# Side chains at the edge of a sheet: a minibinder for RimI

How does a small protein hold on to a surface that is oily in some places and charged in others? Our target, the ribosomal protein S18 acetylase RimI from Acinetobacter, offers a strand edge beside a helix, with nonpolar side chains scattered among arginines and acids. A binder must cover the nonpolar parts while compensating any polar group it cuts off from water.

The target sequence is: MFIIRPTEDKDLDPILELWENCGITRPWNHPETDFFRKMTQKDNLFLVAEKDNTVIGSIMGGYDGHRGWIHYLAVHPSHQRIGIATALMQNIERRLIAVGCPKVQLMVRADNTSVIDFYEQLDFEKIESVSLGKRLIKD

The starting binder, 82 residues long, is: MEIFRMPATKENLRKIFREYLGLDENPEAQYYFKVMLARVEKHPGGELEVIIDPDSDIYFELILYDANNTPQIALVVGADDR

Predicted complex (target, then binder):
Amino acid sequence: MFIIRPTEDKDLDPILELWENCGITRPWNHPETDFFRKMTQKDNLFLVAEKDNTVIGSIMGGYDGHRGWIHYLAVHPSHQRIGIATALMQNIERRLIAVGCPKVQLMVRADNTSVIDFYEQLDFEKIESVSLGKRLIKD
Amino acid sequence: MEIFRMPATKENLRKIFREYLGLDENPEAQYYFKVMLARVEKHPGGELEVIIDPDSDIYFELILYDANNTPQIALVVGADDR
Repeated sequence: MFIIRPTEDKDLDPILELWENCGITRPWNHPETDFFRKMTQKDNLFLVAEKDNTVIGSIMGGYDGHRGWIHYLAVHPSHQRIGIATALMQNIERRLIAVGCPKVQLMVRADNTSVIDFYEQLDFEKIESVSLGKRLIKD
Repeated sequence: MEIFRMPATKENLRKIFREYLGLDENPEAQYYFKVMLARVEKHPGGELEVIIDPDSDIYFELILYDANNTPQIALVVGADDR
């Protein structure tokens, strides 16, 4: 059994460890800053999966008034067979629906076929578009 | 797949845990009963939703909604935990 709940301030160190163990952060990233920026939004769209008082998964959702967004979907390598990623996705979708979000989007590296297959099993479809980014704050 | 809802009360929570999670004999269920009860008590007028899907990676899910129908916490049982 495990629970899914909103992230709390006490979850900082467990989440940073989880993200490092999942290899989803880079040496130049500032994951602690991303954590606190998201916590400031107070939108209840940043969730953890917790088993036996241990953080074993995370998902960072957002709603910008037009689309929902998913970032930092992470599942501890020791717990990948118990449906945690599916449960996190379903729970974030319920919360996005509850705030009136009509559509959720995410980004996956084009060569990550296993992750693409996971999302396609959850009824995600590829979007034919180009992603463009611009750094606004140099860090 | 079965889906049903009921008022979020201690009695209803105990019935769910006894029927589906082995509350009287499973220490893990006893621990999560206390976790879920604490959230139920914070959300008067809330509802509990149970989803049972034997063919899913998520065999059992129990969701607490607040009085505004906003999800608060979920208890999940994966297929490997049956």

All structures and binding changes here are computed predictions, not laboratory measurements.

At the start, the binder's fourth strand pairs with the target's edge, binder A74 and V76 making backbone hydrogen bonds to target I4 and F2. Its third strand faces target N91 and R94, while its second helix covers target M1. Every mutation is in the binder, and each design is built on and compared with the best design so far. Only improvements are carried forward.

## I58V and T70F

Do I58V and T70F together weaken or strengthen binding to the target?

Prediction: They strengthen it.

Both sit in binder loops. I58 rests against target A87, and the smaller valine meets both T86 and A87. T70 has no lasting partner, whereas phenylalanine reaches target N44, R95 and A98. A broad ring plausibly covers surface that threonine cannot reach, but we cannot divide the credit between the mutations. Both are carried forward.

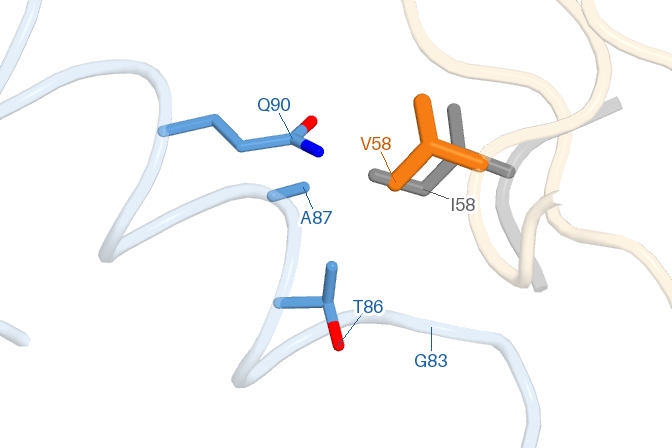
I58V near target G83, T86, A87 and Q90, with the old side chain gray, the new one orange and target residues blue. Throughout, dashed lines are the polar contacts of just the one model drawn; only those that persist from model to model count as bonds in the text.

## A29G

Should we expect A29G to keep, gain or lose binding?

Prediction: It is likely to lose a great deal.

Binder A29, in the second helix, only grazes target M1, yet with glycine the model cannot place the binder with confidence. So faint a contact hardly explains this. Glycine's flexibility may unsettle the helix that presents binder E28 and Y32 to the target.

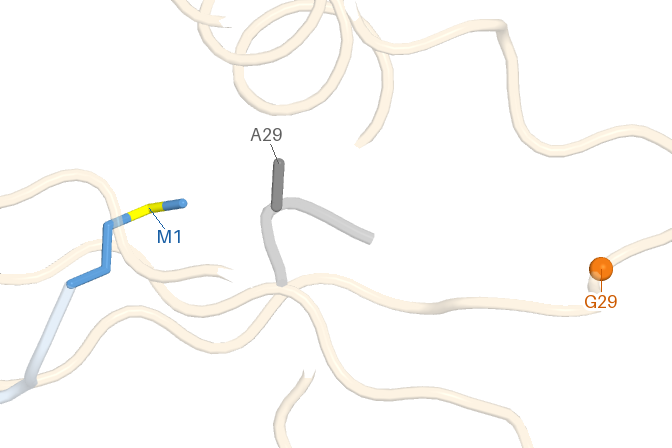
A29G near target M1, with the variant overlaid on the earlier design's pose.

## F70S and G78W

F70S with G78W: keep or toss, as far as binding goes?

Prediction: Toss; binding worsens sharply.

Serine gives up the ring's contacts with target N44, R95 and A98. On the fourth strand, G78 only brushes target I82, while tryptophan lies against G83. Binder Y65 and P71 also lose target R94, and binder I73 loses R5. The missing ring, the added bulk or both could be responsible.

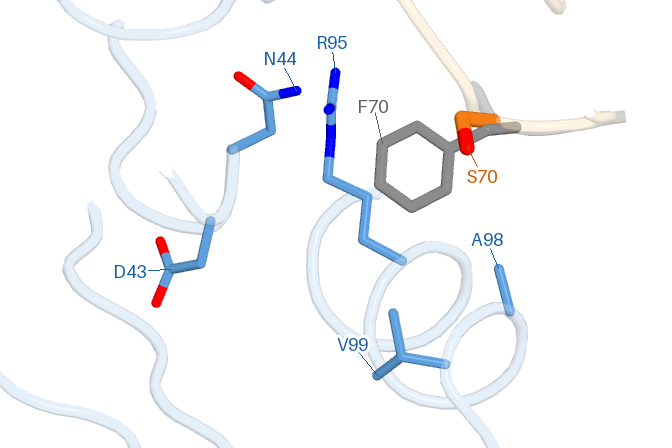
F70S with target D43, N44, R95, A98 and V99.

## E28V and E61Y

Does combining E28V with E61Y weaken or strengthen binding?

Prediction: It weakens binding.

Binder E28 hydrogen-bonds to the backbone of target M1 and forms a salt bridge with K51, though it also lies near the like-charged D52. Valine retains only nonpolar contact with M1. On the third strand, tyrosine preserves E61's hydrogen bond to target N91 and adds contacts with A87 and Q90, but cannot form its salt bridge with R94. Binder E49 picks up that arginine. The new contacts apparently do not repay what the glutamates provide, though neither mutation is tested alone.

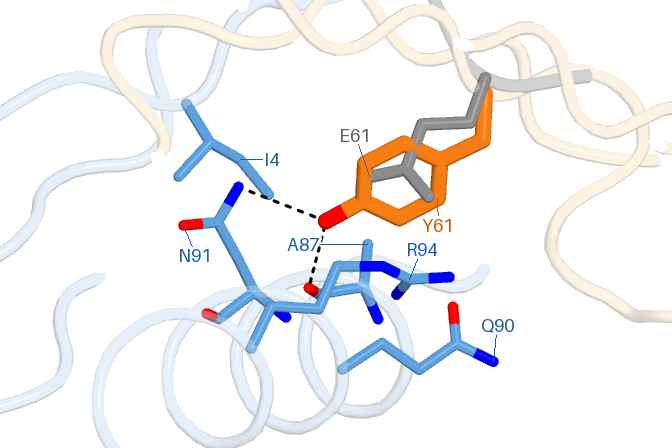
E61Y with target I4, A87, Q90, N91 and R94.

## A74L

Is the A74L design expected to keep, gain or lose binding?

Prediction: It is likely to lose binding.

Leucine preserves this position's backbone bond to target I4 and adds contact with N91. However, binder E61 loses its hydrogen bond to that same asparagine, and binder Y65 leaves target R94. The longer side chain may be crowding out a useful polar interaction.

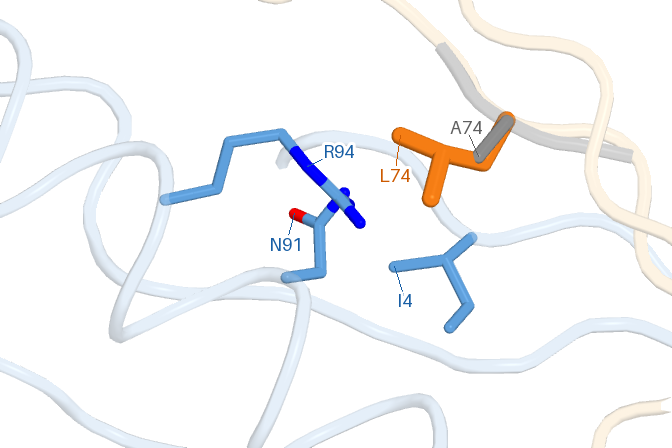
A74L with target I4, N91 and R94.

## D57E

For binding, is D57E one to keep or toss?

Prediction: Either; binding is essentially unaffected.

Binder D57 sits in a loop, skimming target I82, G83 and T86 at the start of a helix. Glutamate keeps the charge and reaches farther, settling against G83 and hydrogen-bonding to T86. An exposed hydrogen bond competes with water, which may be why it adds so little. We retain aspartate.

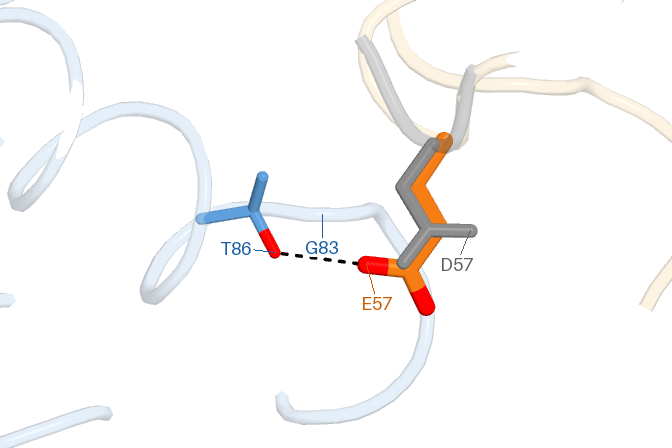
D57E with target G83 and T86.

## D57A and I63Y

Do D57A and I63Y weaken or strengthen binding?

Prediction: They weaken it.

Alanine removes the loop's charge and stays only loosely near target I82 and G83. On the third strand, I63 lies against target R94; tyrosine keeps that contact, hydrogen-bonds to the arginine and also touches N91. Meanwhile binder E61 loses both N91 and R94, although binder E49 gains a salt bridge to R94. The ring may displace E61, but the missing aspartate could matter too.

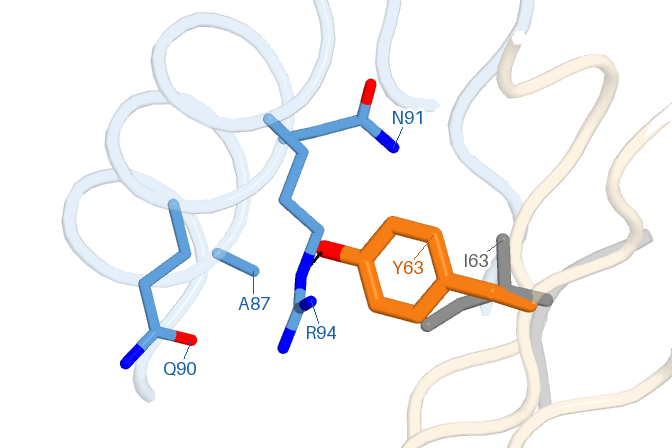
I63Y with target A87, Q90, N91 and R94.

## Y32S and Y65F

What should we expect from Y32S with Y65F: binding kept, gained or lost?

Prediction: Binding is likely to be lost.

From the second helix, binder Y32 covers target M1 and I3 and hydrogen-bonds to the backbones of M1 and D52. Serine is too short to do this, and binder E28 also loses its bond to M1. New contacts from binder A29, Y31 and V35 evidently fall short. On the third strand, F65 touches target R94 just as tyrosine does, so Y32S is the likelier cause, though it is not isolated.

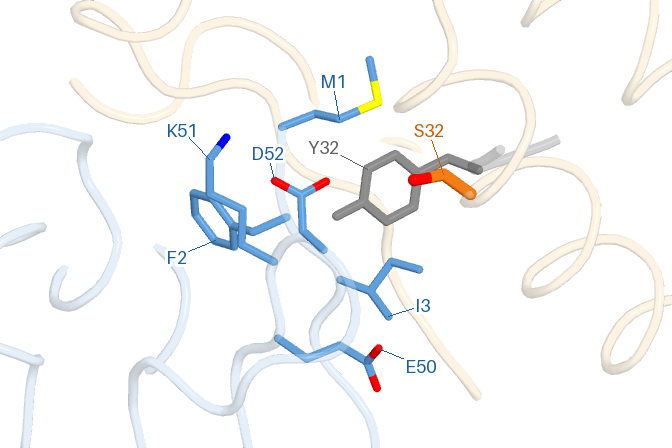
Y32S with target M1, F2, I3, E50, K51 and D52.

## I63A

I63A: keep or toss?

Prediction: Toss; binding worsens.

Alanine no longer reaches target R94. Binder Y65 and P71 lose that residue too, and binder F70 loses R95. Arginine has a hydrocarbon stretch beneath its charged tip, and isoleucine may anchor a nonpolar cluster around it.

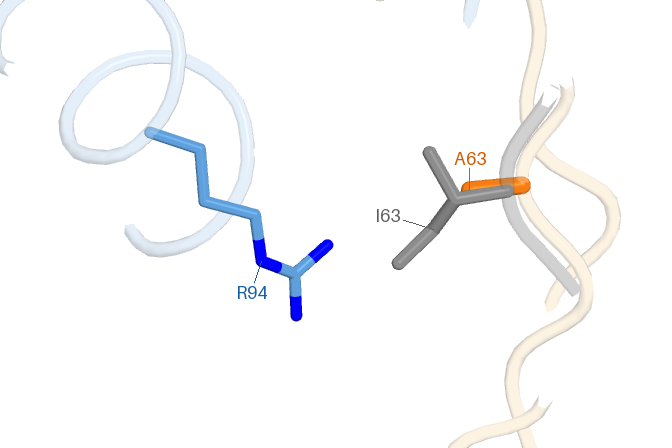
I63A with target R94.

## G78L

Does G78L weaken or strengthen binding?

Prediction: It strengthens binding.

Glycine scarcely reaches target I82, while leucine nestles against target F2, R81 and G83. Binder D57 now meets I82, and binder D81 forms a salt bridge with target R81, though binder V77 and D81 lose contacts with target M1. Leucine seems to fill unused space without the bulk of tryptophan. G78L joins I58V and T70F in the best design so far.

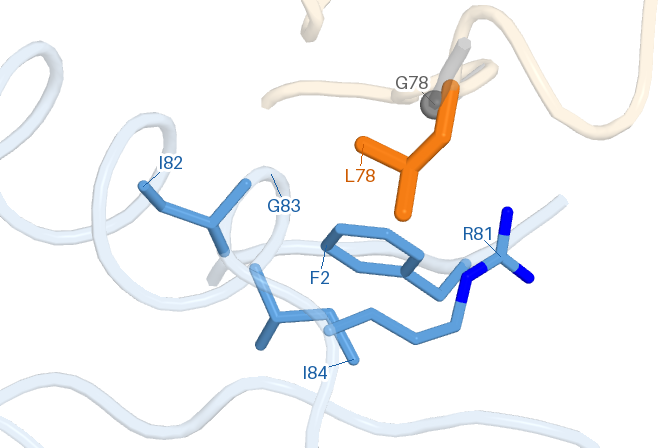
G78L with target F2, R81, I82, G83 and I84.

## A74V

Would you expect A74V to keep, gain or lose binding?

Prediction: It is likely to keep it.

Like leucine earlier, valine maintains the backbone bond to target I4 and touches N91. This time binder E61 keeps its hydrogen bond. The position seems to have room for a compact nonpolar group, with no reward for filling it, so alanine stays.

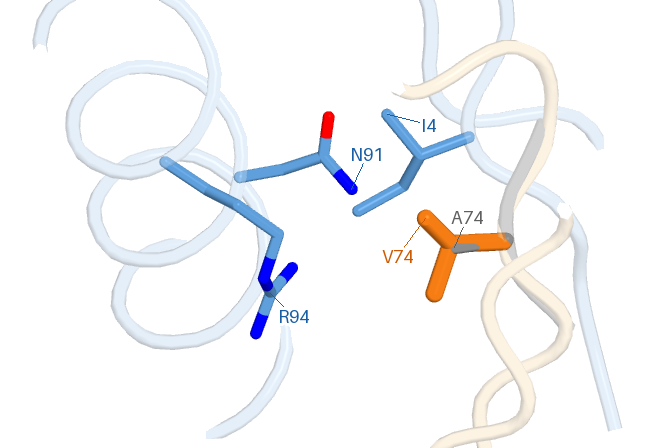
A74V with target I4, N91 and R94.

## Y65P

Judged on binding, do we keep or toss Y65P?

Prediction: Toss; binding declines.

In the best design so far, binder Y65 makes only glancing contact with target R94, and proline makes no lasting contact. Farther away, binder R39 loses its salt bridge with target E8, while binder P71 gains target P6 and N44. Proline lacks the backbone NH used in strand pairing, so a distorted third strand may explain these scattered shifts.

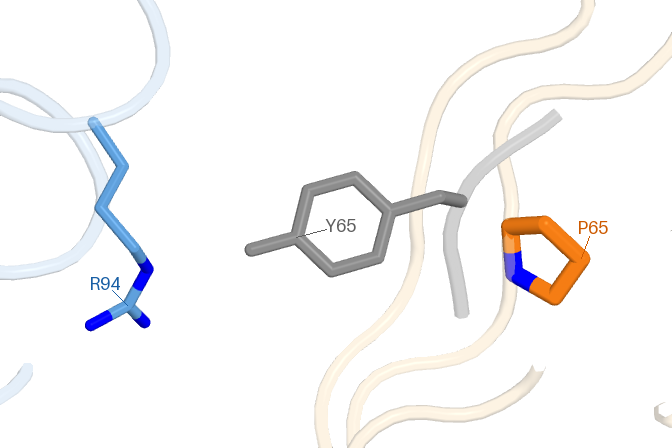
Y65P with target R94.

## D57I

Does D57I weaken or strengthen binding?

Prediction: It weakens binding greatly.

Binder D57 now rests against target I82, so a nonpolar replacement might seem natural. Yet with isoleucine no reliable complex is predicted, leaving no new contacts to inspect. Since glutamate is tolerated here, negative charge may matter, perhaps because it suits the positive end of the target helix's dipole. A branched side chain might also strain the loop.

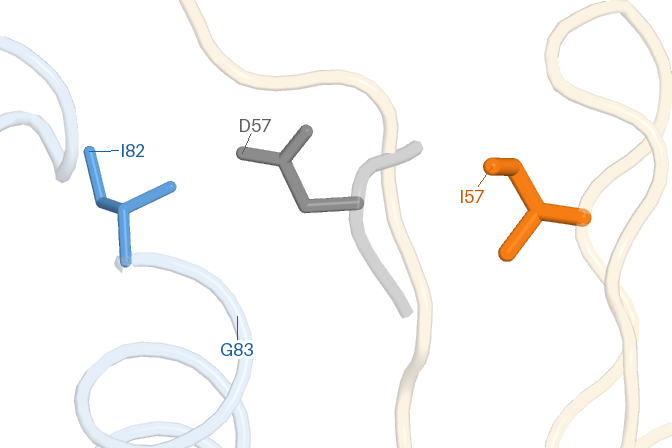
D57I near target I82 and G83, with the variant overlaid on the earlier design's pose.

## I63Q and L78D

Is the design with I63Q and L78D expected to keep, gain or lose binding?

Prediction: It is likely to lose binding.

Glutamine trades isoleucine's contact with target R94 for a hydrogen bond to N91, and binder P71 also leaves R94. Aspartate at binder position 78 still meets target F2 and G83 and forms a salt bridge with R81. Both mutations replace hydrocarbon with groups that are costly to take out of water. That may outweigh the new bonds, but their shares are unknown.

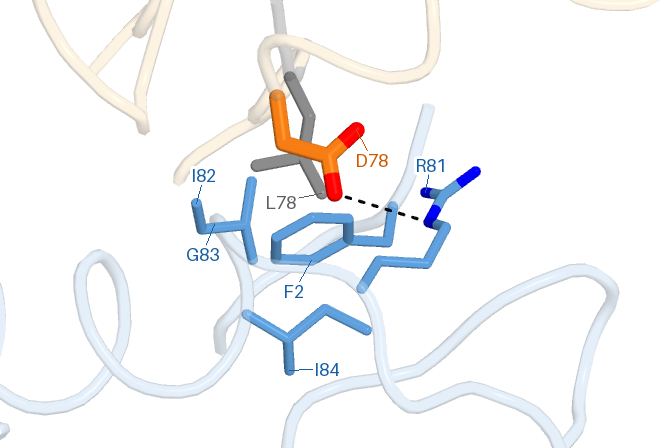
L78D with target F2, R81, I82, G83 and I84.

## Q72N

Q72N: keep or toss for binding?

Prediction: Either; binding hardly changes.

Binder Q72, on the fourth strand, hydrogen-bonds to target R95 through its backbone, and asparagine does the same. Side-chain length therefore seems unimportant in this swap. Binder D57 slips off target I82 without evident cost. Glutamine stays.

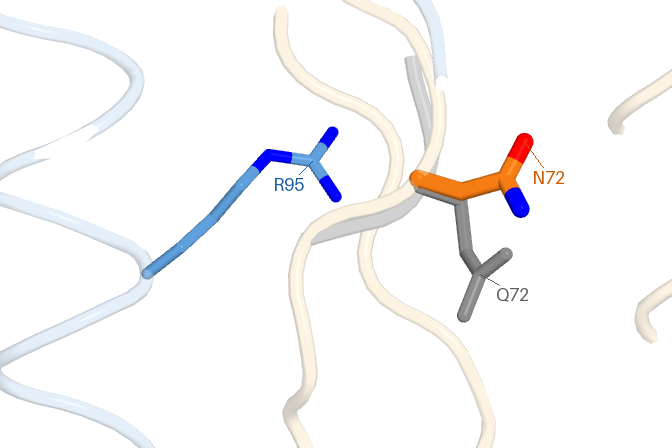
Q72N with target R95.

## D57Y and V58S

Do D57Y and V58S together weaken or strengthen binding?

Prediction: They weaken it.

Binder D57 touches target I82, and V58 touches T86 and A87; neither replacement holds a partner. Binder L78 also loses target R81, although binder Y59 gains a hydrogen bond to target Q90. The loop gives up both its charge and a nonpolar contact, and this design cannot separate the effects.

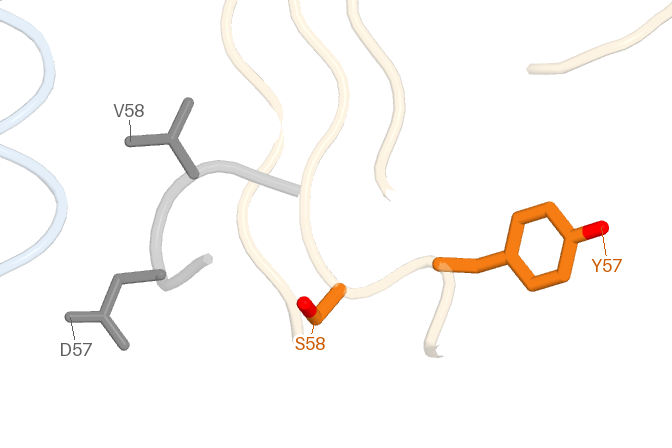
V58S and D57Y, with the earlier binder overlaid on the new pose and no target residue near enough to draw.

## A74E and V76N

With A74E and V76N, should binding be kept, gained or lost?

Prediction: It is likely to be lost.

Both positions preserve their backbone bonds to the target strand. Binder E74 adds a hydrogen bond to target N91 and a salt bridge with R94, but binder E61 loses its own bond to N91. Asparagine at position 76 keeps target F2 while giving up valine's contacts with I4 and A87. Competing glutamates, a polar group in an oily patch or both could account for the loss.

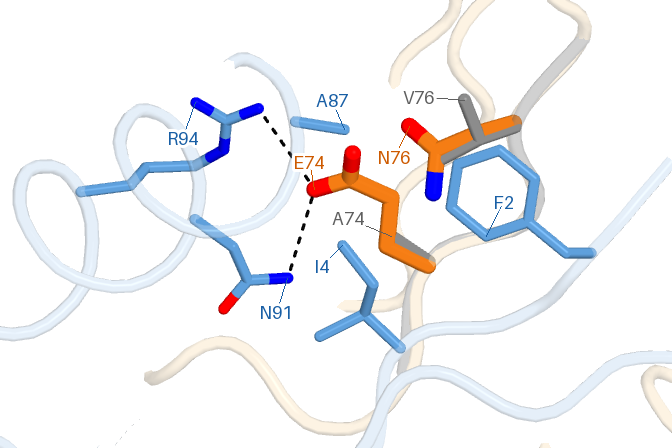
A74E and V76N with target F2, I4, A87, N91 and R94.

## V58S

V58S by itself: keep or toss?

Prediction: Toss; binding worsens.

Valine sits snugly against target T86 and A87, whereas serine only skims G83, A87 and Q90. Lost nonpolar contact is the probable reason. This mutation alone is enough to lower predicted binding, so the earlier pair tells us little about D57Y.

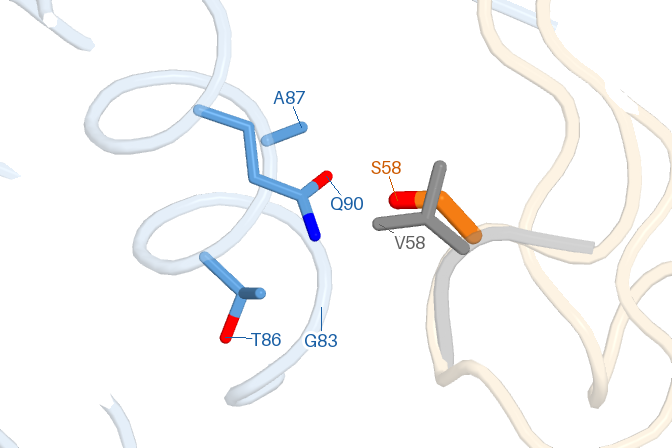
V58S with target G83, T86, A87 and Q90.

## V76I

Does V76I weaken or strengthen binding?

Prediction: Neither; it holds steady.

Isoleucine keeps valine's backbone bond to target F2 and its contacts with F2, I4 and A87. Both are branched, nonpolar residues well suited to strands, and the extra carbon apparently adds little. Valine stays.

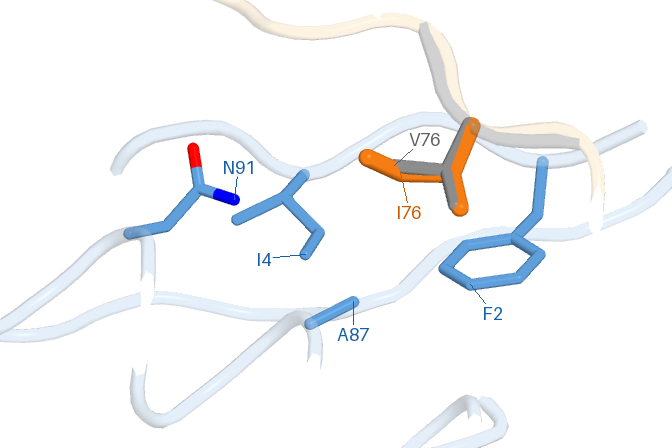
V76I with target F2, I4, A87 and N91.

## What the predictions favor at this site

The best design overall carries I58V, T70F and G78L. It has a confidently modelled interface and is predicted to bind better than the starting binder.

Its sequence is: MEIFRMPATKENLRKIFREYLGLDENPEAQYYFKVMLARVEKHPGGELEVIIDPDSDVYFELILYDANNFPQIALVVLADDR

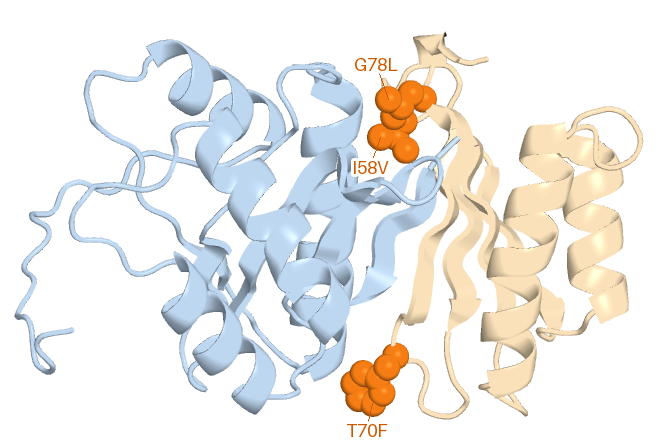
The final complex, with the target pale blue, the binder pale orange and side chains that differ from the start as orange spheres.

The predictions favor a binder strand paired with target F2 and I4, surrounded by well-fitted nonpolar side chains. On that strand, binder position 74 does best with alanine or valine, position 76 with valine or isoleucine, and position 78 with leucine against target F2, R81 and G83. Along the target helix, they favor valine at binder 58 and isoleucine at 63. Phenylalanine at 70, beside target A98, also belongs here, though its benefit is seen only together with I58V.

Among polar groups, the favored designs keep an acid at binder 57, E61 facing target N91 and R94, and E28 and Y32 around target M1. The evidence for those glutamates and that tyrosine comes from paired mutations.

The predictions argue against glycine at binder 29, proline at 65, isoleucine at 57 and trimming the nonpolar side chains at 58 or 63. They also caution against crowding binder E61 or trading nonpolar contact for polar bonds, since a new contact here often comes at the expense of an existing one.